Fitting a helical minibinder to a porin's strands

The site on this porin family protein from Acidobacteria bacterium AB60 poses a problem of greasy surfaces. Its strands display valine, isoleucine, leucine and tyrosine, interspersed with glycines that leave the backbone exposed, and loops add a few polar groups. A binder must match this uneven, largely nonpolar face using side chains mounted on fairly rigid helices.

Target sequence: MKVKKTLLLALLQSAFVGGLSAQTSPAALTPSTVYVGALPTTVNPDWGCANNSPVSCWNRQLFGVEAYAGVANIWNRVGIEGQARWLHWRGVQLPTGNLAENTYVIGPTFRLYTWHSLSAGGKFLVGVGSITIPKGYGPGQGNYLVYNPSVHINQRITQALTLRYEYEYQMWPSFSGALGNHGLTPNGFGVGVTYRIHSRVY

The starting binder, 75 residues forming two helices: SIVAALKFLIRAARAILRMAQRMLDQVNADDAAGGGSEEEKEHRRRNRRDIKMVMRMLRGMIRWLKRQVRRAERQ

Here is the predicted structure of the unmutated complex.
């Protein structure tokens, strides 16, 4: 009773296999690259000034570094990167303790455009972040979820070294700080160095 | 090597997953304790949903990475 359905399934499988065979994998044409890097960065934490006090408004620029490691072009233009970023207050007046914002994120990367020694790419990383606030500066200390889309330009300098110019835009939707603070959108720019670990010449 | 790098990234994803699990456990403990305003209770509900979503993303990413490890080992 099911012989004709079995034949139809075989024809569908043949069409699927034929379609898949006609595709050339871009990963086979662009080799996967393991890389590590570090990127000094400056970030506007975008805390808001809900308290209407210039002294208590710590919506000032943070400075720090991010470290990252990844594999580019694992599948087509898609790779993966893990990142840790450590930011600290660079202002003059935090009389007790440190203001710190740290994130630990991982996710896909995308190679978007390549022109000579330059390439443009994007990332969408997810993970967790922590905020440390000096005592007496109000609520907001804790751990939060982070979504971290970003875009970057890579400039190849040598076979192993690439400069990365990166803009990051993070979303911390669960952040709850001073009254009127719902969600946090830290954003910033950095210039860093990426070391590419090539396959050894056999 | 590519295999070693992928395995490292799996370990990194698992570490982030463990951090998210600890955050979920804390939210669940705060819920069990009760208390807080209705705004605080709603915030915890949104936070729990977001944590669970990120944990699903991380688990999917780990599964995908494991497939890529197997692919790389066969080459």
């Amino acid at each position: 009773m099911k012989v004709k359905k079995t034949l139809l399934l075989a024809l569908l499988q043949s069409a699927f296999v034929g379609g898949l065979s006609a595709q050339t994998s871009p990963a086979a044409l662009t080799p996967s690259t393991v890389y590590v890097g570090a990127l000094p960065t400056t970030v506007n934490p975008d805390w808001g000034c809900a308290n209407n006090s210039p002294v208590s408004c710590w919506n000032r620029q943070l400075f720090g570094v991010e470290a990252y490691a990844g594999v580019a072009n694992i599948w087509n233009r898609v790779g993966i990167e893990g990142q840790a970023r450590w930011l600290h207050w660079r202002g003059v007046q935090l009389p007790t303790g440190n203001l710190a914002e740290n994130t630990y994120v991982i996710g896909p990367t995308f190679r978007l455009y390549t022109w000579h020694s330059l390439s443009a790419g994007g990332k969408f990383l997810v993970g967790v972040g922590s905020i440390t606030i000096p005592k007496g500066y109000g609520p907001g200390q804790g751990n939060y979820l982070v979504y971290n889309p970003s875009v970057h330009i890579n400039q190849r300098i040598t076979q192993a070294l690439t400069l990365r110019y990166e803009y990051e835009y993070q979303m911390w939707p669960s952040f709850s700080g001073a009254l009127g603070n719902h969600g946090l959108t830290p954003n910033g720019f950095g210039v860093g160095v990426t070391y590419r670990i090539h396959s050894r010449v056999y | 090597s590519i295999v070693a790098a992928l395995k490292f990234l799996i370990r990194a994803a698992r570490a982030i997953l463990r951090m998210a699990q600890r955050m979920l456990d804390q939210v669940n403990a705060d819920d069990a304790a009760g208390g807080g305003s209705e705004e605080e209770k709603e915030h915890r509900r949104r936070n729990r949903r977001d944590i669970k979503m990120v944990m699903r993303m991380l688990r999917g990413m780990i599964r995908w990475l494991k497939r890529q490890v197997r692919r790389a080992e066969r080459q």

All structures and outcomes here are computed predictions, plausible but untested by experiment. Each trial edits the binder and is compared with the reference, the best design so far, which at first is the starting binder.

What do S37G and N47K do in trial 1? S37 sits in the binder's connecting loop with no lasting hold on the target, while N47, in helix 2, rests against target S174.

Result: The variant scores above the starting design and becomes the reference, with both edits carried forward. K47 keeps S174 and hydrogen-bonds to the backbone of target N143. Binder H43 also gains target S176, and binder M57 gains target V126 and Y147. Lysine's reach may help, though the loop glycine could contribute too.

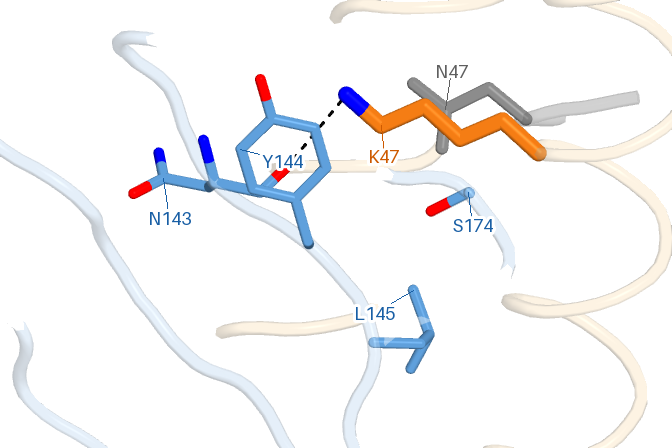
N47K is shown near target N143 and S174, with the old side chain gray, the new one orange and target residues blue. The close-ups each come from a single predicted structure, whose polar contacts are dashed; the discussion ignores those that don't recur across predictions.

How do A20W and M57F fare in trial 2? A20, in helix 1, only grazes target V128, and M57, in helix 2, lies against target V126 and Y147.

Result: This pair scores far below the reference. W20 hydrogen-bonds to the backbone of target G127 and meets L145 and Y147, while F57 shifts to target P108. Binder L9 loses target I106, and binder I16 and M19 lose target Y104, suggesting that the added bulk unseats helix 1.

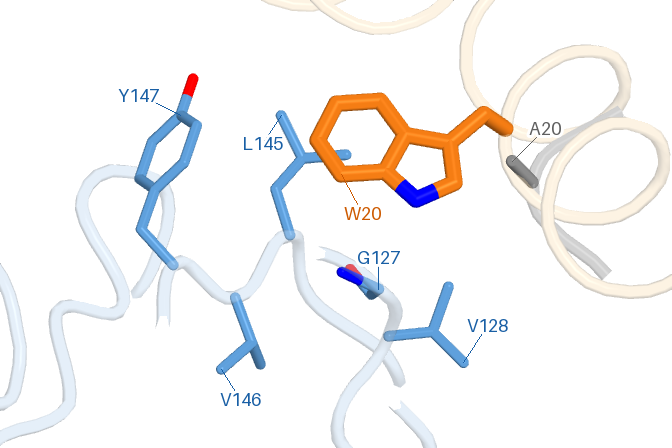
A20W is shown with target G127, V128, L145 and Y147.

Trial 3 combines S1R and L65F: what follows? S1, at the binder's tip, brushes target V34, and L65, in helix 2, leans on target I80.

Result: The design scores below the reference. R1 still only brushes V34, while F65 keeps I80 and adds target I106. Binder M61 loses I106 and binder M57 loses target V126, so the ring may displace its neighbors, though neither edit is tested alone.

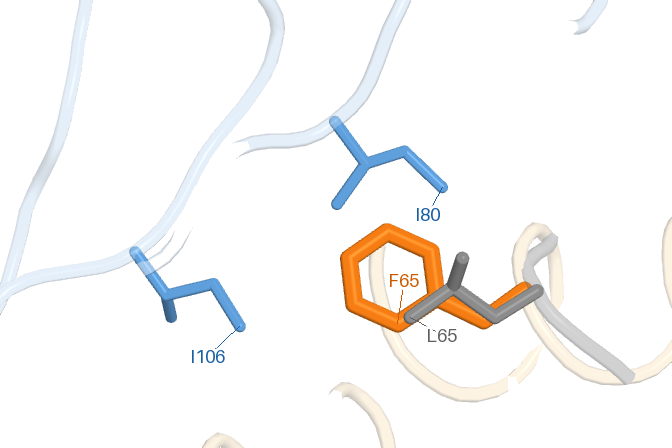
L65F is shown beside target I80 and I106.

What happens in trial 4, with D50H and V54G in helix 2? D50 touches target P173, and V54 nestles among target V126, L145 and Y147.

Result: The variant scores above the reference and replaces it, so both edits stay. H50 keeps P173 and hydrogen-bonds to Y147, whereas G54 only skims V126 and L145. Binder M23 and I51 lose their packing with L145, and binder H43 loses a hydrogen bond to target S174. Removing the valine may let the helix settle more comfortably, but the contacts do not establish which edit helps.

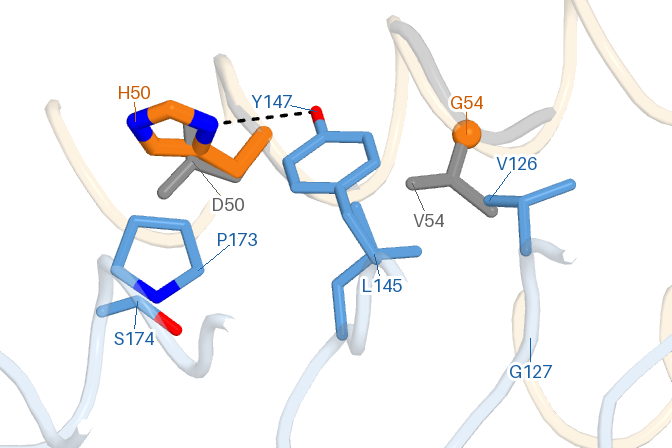
D50H and V54G are shown with target V126, L145, Y147 and P173.

Where do L9W and K47L lead in trial 5? L9, in helix 1, covers target G70, I80 and I106, while K47 bonds to the backbone of target N143 and touches S174.

Result: Together they score far below the reference. W9 spreads onto target A69 and G82, but binder A5, L6 and A13 lose target V34, V71 and I106, respectively. L47 keeps S174 but cannot make lysine's hydrogen bond. Either a ring prying up helix 1 or the missing bond could be responsible.

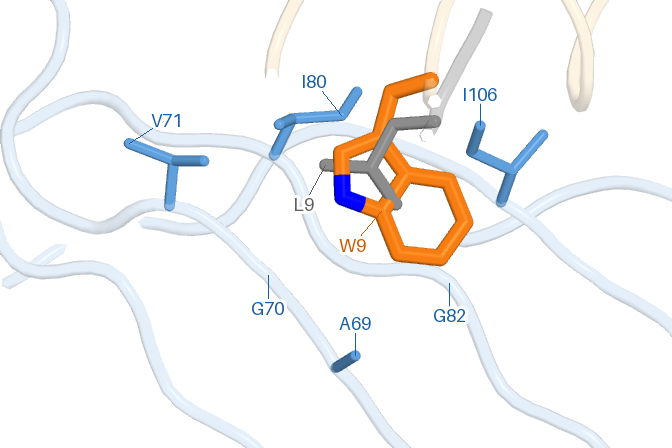
L9W is shown among target A69, G70, I80, G82 and I106.

What comes of K41R and H50D in trial 6? K41, in helix 2, has no regular target partner, and H50 bonds to target Y147 and touches P173.

Result: The design scores about level with the reference, which stays. R41 finds no partner either, and D50 keeps P173 while hydrogen-bonding to target S174. Histidine's bond to Y147 thus looks replaceable, hinting that V54G matters more in trial 4.

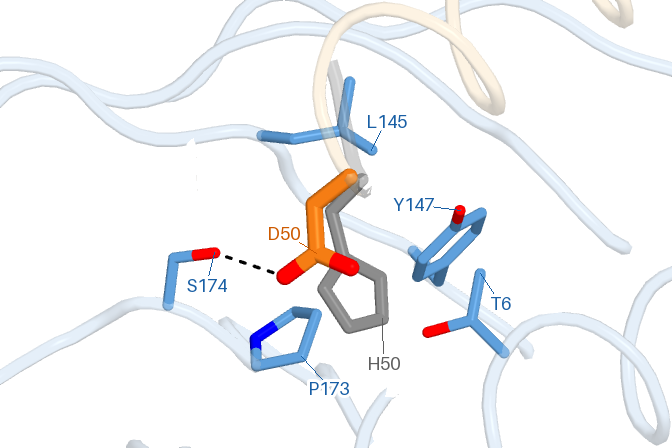
H50D is shown near target Y147, P173 and S174.

How does helix 1 respond to L9E and A20Q in trial 7? L9 lies across target G70, I80 and I106, and A20 is at the fringe of target V128.

Result: There is no clear change from the reference. E9 retains I80 and hydrogen-bonds to the backbone of target G82, which may offset its lost nonpolar contacts. Q20 lightly touches target V126, G127, V128 and L145, its flexibility apparently letting it fit.

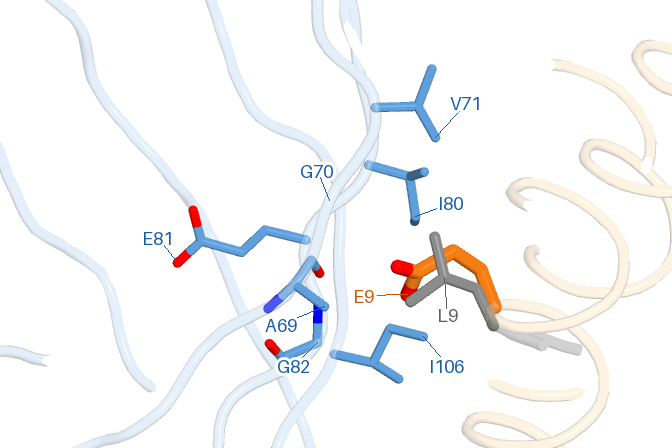
L9E is shown with target G70, I80, G82 and I106.

And L9Y with I51V, in trial 8? L9 sits on target G70, I80 and I106, while I51, in helix 2, just reaches target L145.

Result: This combination scores below the reference. Y9 hydrogen-bonds to the backbone of target A69 and G70 and adds V71, and V51 still grazes L145. Binder L6 loses V71 and binder I16 loses target Y104. As with tryptophan, a ring at position 9 may disturb the helix, but I51V could share the blame.

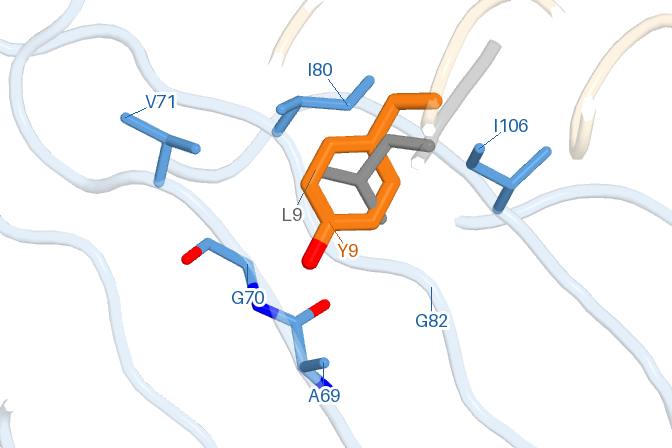
L9Y is shown beside target A69, G70, V71 and I80.

What is the effect of L9I and R71L in trial 9? L9 contacts target G70, I80 and I106, and R71, late in helix 2, hydrogen-bonds to the backbone of target I74.

Result: The variant scores on a par with the reference. I9 keeps the same partners, as befits a nonpolar side chain of equal size. L71 has no persistent target contact, so the arginine's bond appears dispensable.

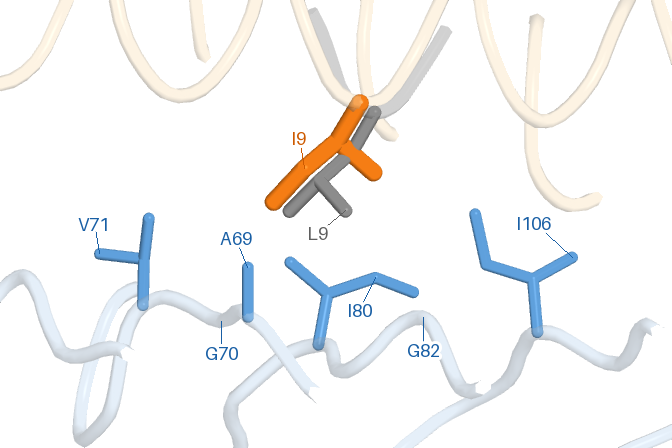
L9I is shown with target G70, I80 and I106.

Trial 10 makes M23S and W64I: how does it turn out? M23, in helix 1, rests on target V128, N143 and Y144, and W64, in helix 2, on target I74 and V78.

Result: It scores below the reference. S23 trades its packing for a hydrogen bond to the N143 backbone, I64 falls out of steady contact, and binder M61 loses target I80. Both edits uncover nonpolar surface, a likely cost that cannot be divided between them.

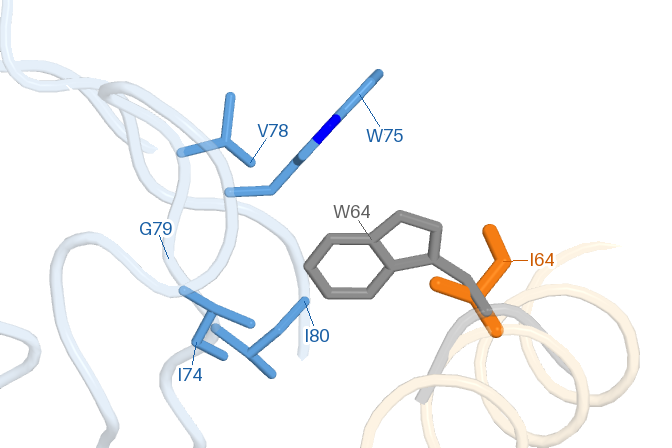
W64I is shown near target I74, W75, V78 and I80.

What about M53R and M61I in trial 11? Both are in helix 2, where M53 brushes target Y147 and M61 lies against target I80, I106 and G107.

Result: The pair scores much like the reference. R53 still brushes Y147, and I61 makes only light contact with methionine's partners and target V126. Close packing at position 61 seems not to be essential.

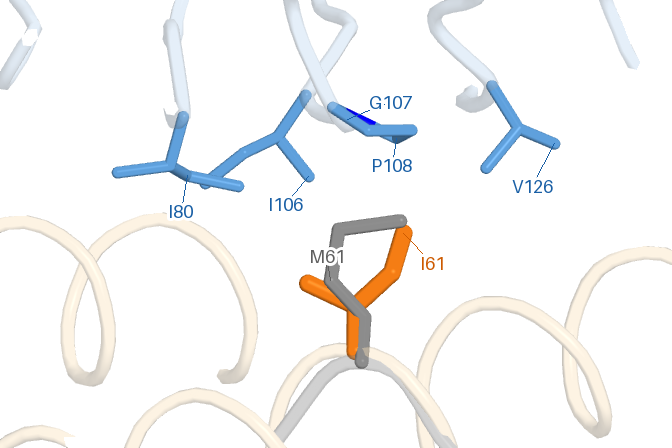
M61I is shown with target I80, I106, G107 and V126.

What do I16M and A20L bring to helix 1 in trial 12? I16 spans target Y104, V105, I106 and G127, while A20 skims target V128.

Result: The design is roughly tied with the reference. M16 keeps all but G127, L20 settles against target V128 and L145, and binder M19 loses Y104. The nonpolar gains and losses may cancel, or each may matter little.

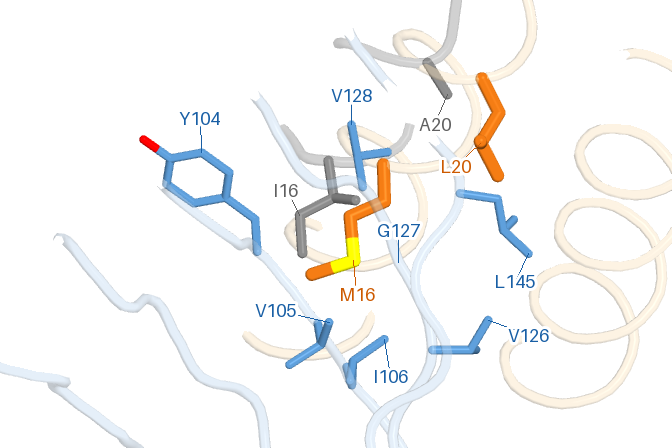
I16M and A20L are shown with target Y104, I106, V128 and L145.

How does trial 13, L9M with A33D, compare? L9 meets target G70, I80 and I106, and A33, at the end of helix 1, makes no consistent target contact.

Result: It scores about the same as the reference. M9 keeps leucine's partners and extends to target A69 and E81, while D33 stays unengaged. A flexible chain probably fits without disturbing the helix, but its extra reach brings no evident benefit.

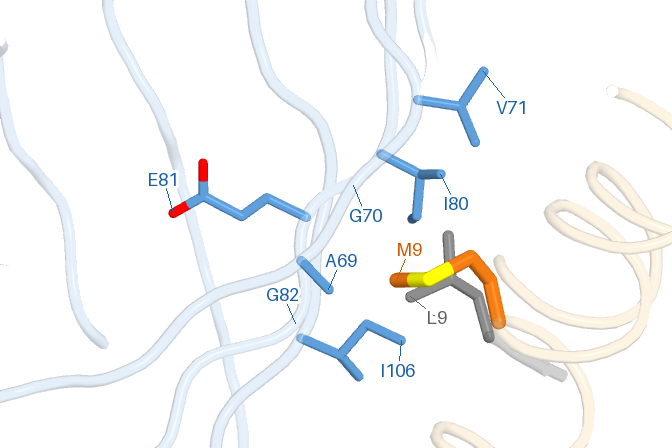
L9M is shown among target A69, G70, I80, E81 and I106.

What follows from L58Y and L65R in trial 14? In helix 2, L58 rests on target V126 and L65 on target I80.

Result: The variant scores far below the reference. Y58 hydrogen-bonds to the backbone of target I106 and V126, and R65 stays on I80. Binder L9 and A13 lose I106, and L9 also loses target G70. Tyrosine may crowd out helix 1, and arginine's charge may sit poorly beside isoleucine.

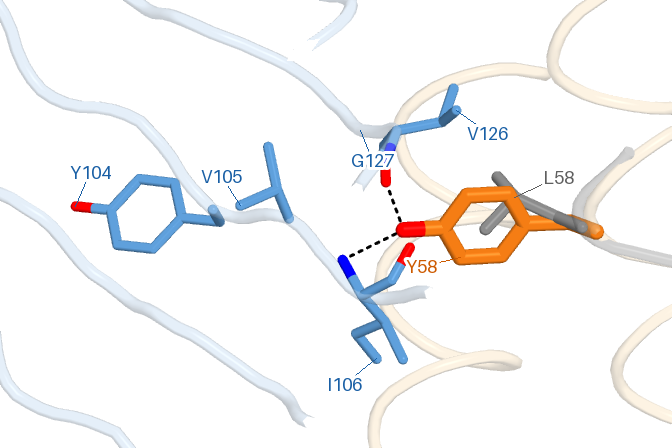
L58Y is shown with target I106, V126 and G127.

What if A20L and H50D come together, as in trial 15? A20 has only slight contact with target V128, and H50 touches target P173 and bonds to Y147.

Result: Again the variant scores level with the reference. L20 lies against target V128 and L145, and D50 also touches L145. The bond to Y147 disappears without apparent cost, reinforcing the inference that histidine is optional here.

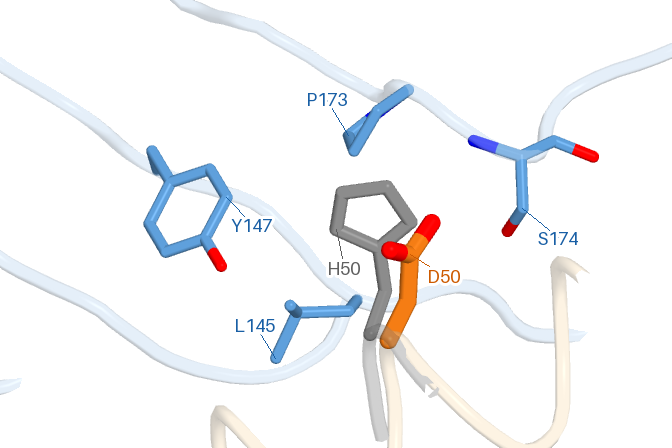
H50D is shown near target L145, Y147, P173 and S174.

How do I2M and M61E perform in trial 16? I2, at the start of helix 1, touches target S32, H198, R200 and Y202, while M61 covers target I80, I106 and G107.

Result: Little separates this design from the reference. M2 exchanges R200 and Y202 for target V34 and V71, and E61 merely grazes target I106, G107, P108 and V126. The contacts do not explain why a charge is tolerated on so nonpolar a patch.

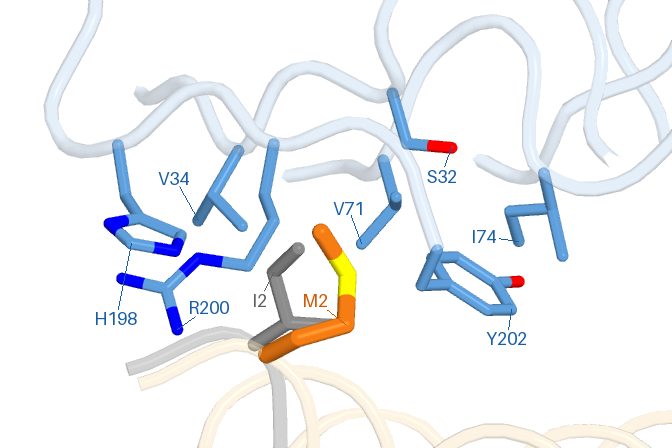
I2M is shown with target S32, V34, V71 and H198.

What do A20S and I51V do in trial 17? A20 lightly touches target V128, and I51 lightly touches target L145.

Result: The design scores far below the reference, and its placement on the target is too uncertain to assign contacts. Serine favors helices less than alanine does, and I51V also features in the setback of trial 8, but the cause remains unresolved.

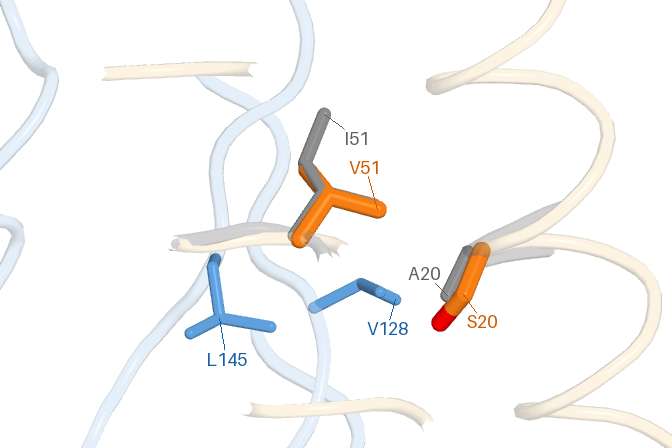
A20S and I51V are shown near target V128 and L145, with the variant laid onto the reference's pose.

The best design overall comes from trial 4 and carries S37G, N47K, D50H and V54G. It scores far above the start, and its interface is predicted with confidence.

Final sequence: SIVAALKFLIRAARAILRMAQRMLDQVNADDAAGGGGEEEKEHRRRKRRHIKMGMRMLRGMIRWLKRQVRRAERQ

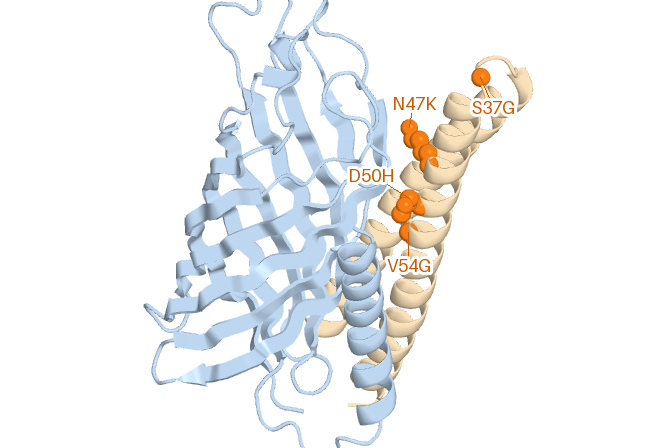
The final complex is shown with the target pale blue, the binder pale orange and side chains that differ from the start as orange spheres.

What does this target want from a binder? The predictions favor a continuous nonpolar face in which both helices stay seated. On helix 1, binder A5, L6, L9, A13, I16, M19 and M23 run from target V34 and V71 across I106 to V128 and Y144. Position 9 accepts leucine, isoleucine, methionine and even glutamate, and position 20 accepts alanine, leucine or glutamine.

On helix 2, binder M57, L58, M61, W64 and L65 cover target V126, Y147, I106, I80 and I74, although position 61 tolerates substitution. Near the target's loops, the favored design has a long hydrogen-bond donor at binder position 47, reaching the backbone of target N143. It pairs glycine at 54 with histidine at 50, where aspartate does about as well.

The predictions disfavor variants with new aromatic rings at binder positions 9, 20, 57, 58 or 65, where added contacts come with losses nearby. They also disfavor those that shrink M23 and W64, put arginine at 65, leucine at 47, serine at 20 or valine at 51. Because the edits come in pairs, these are cautions about combinations more than verdicts on single residues. Across them, preserving the fit of both helices appears to matter more than adding a hydrogen bond.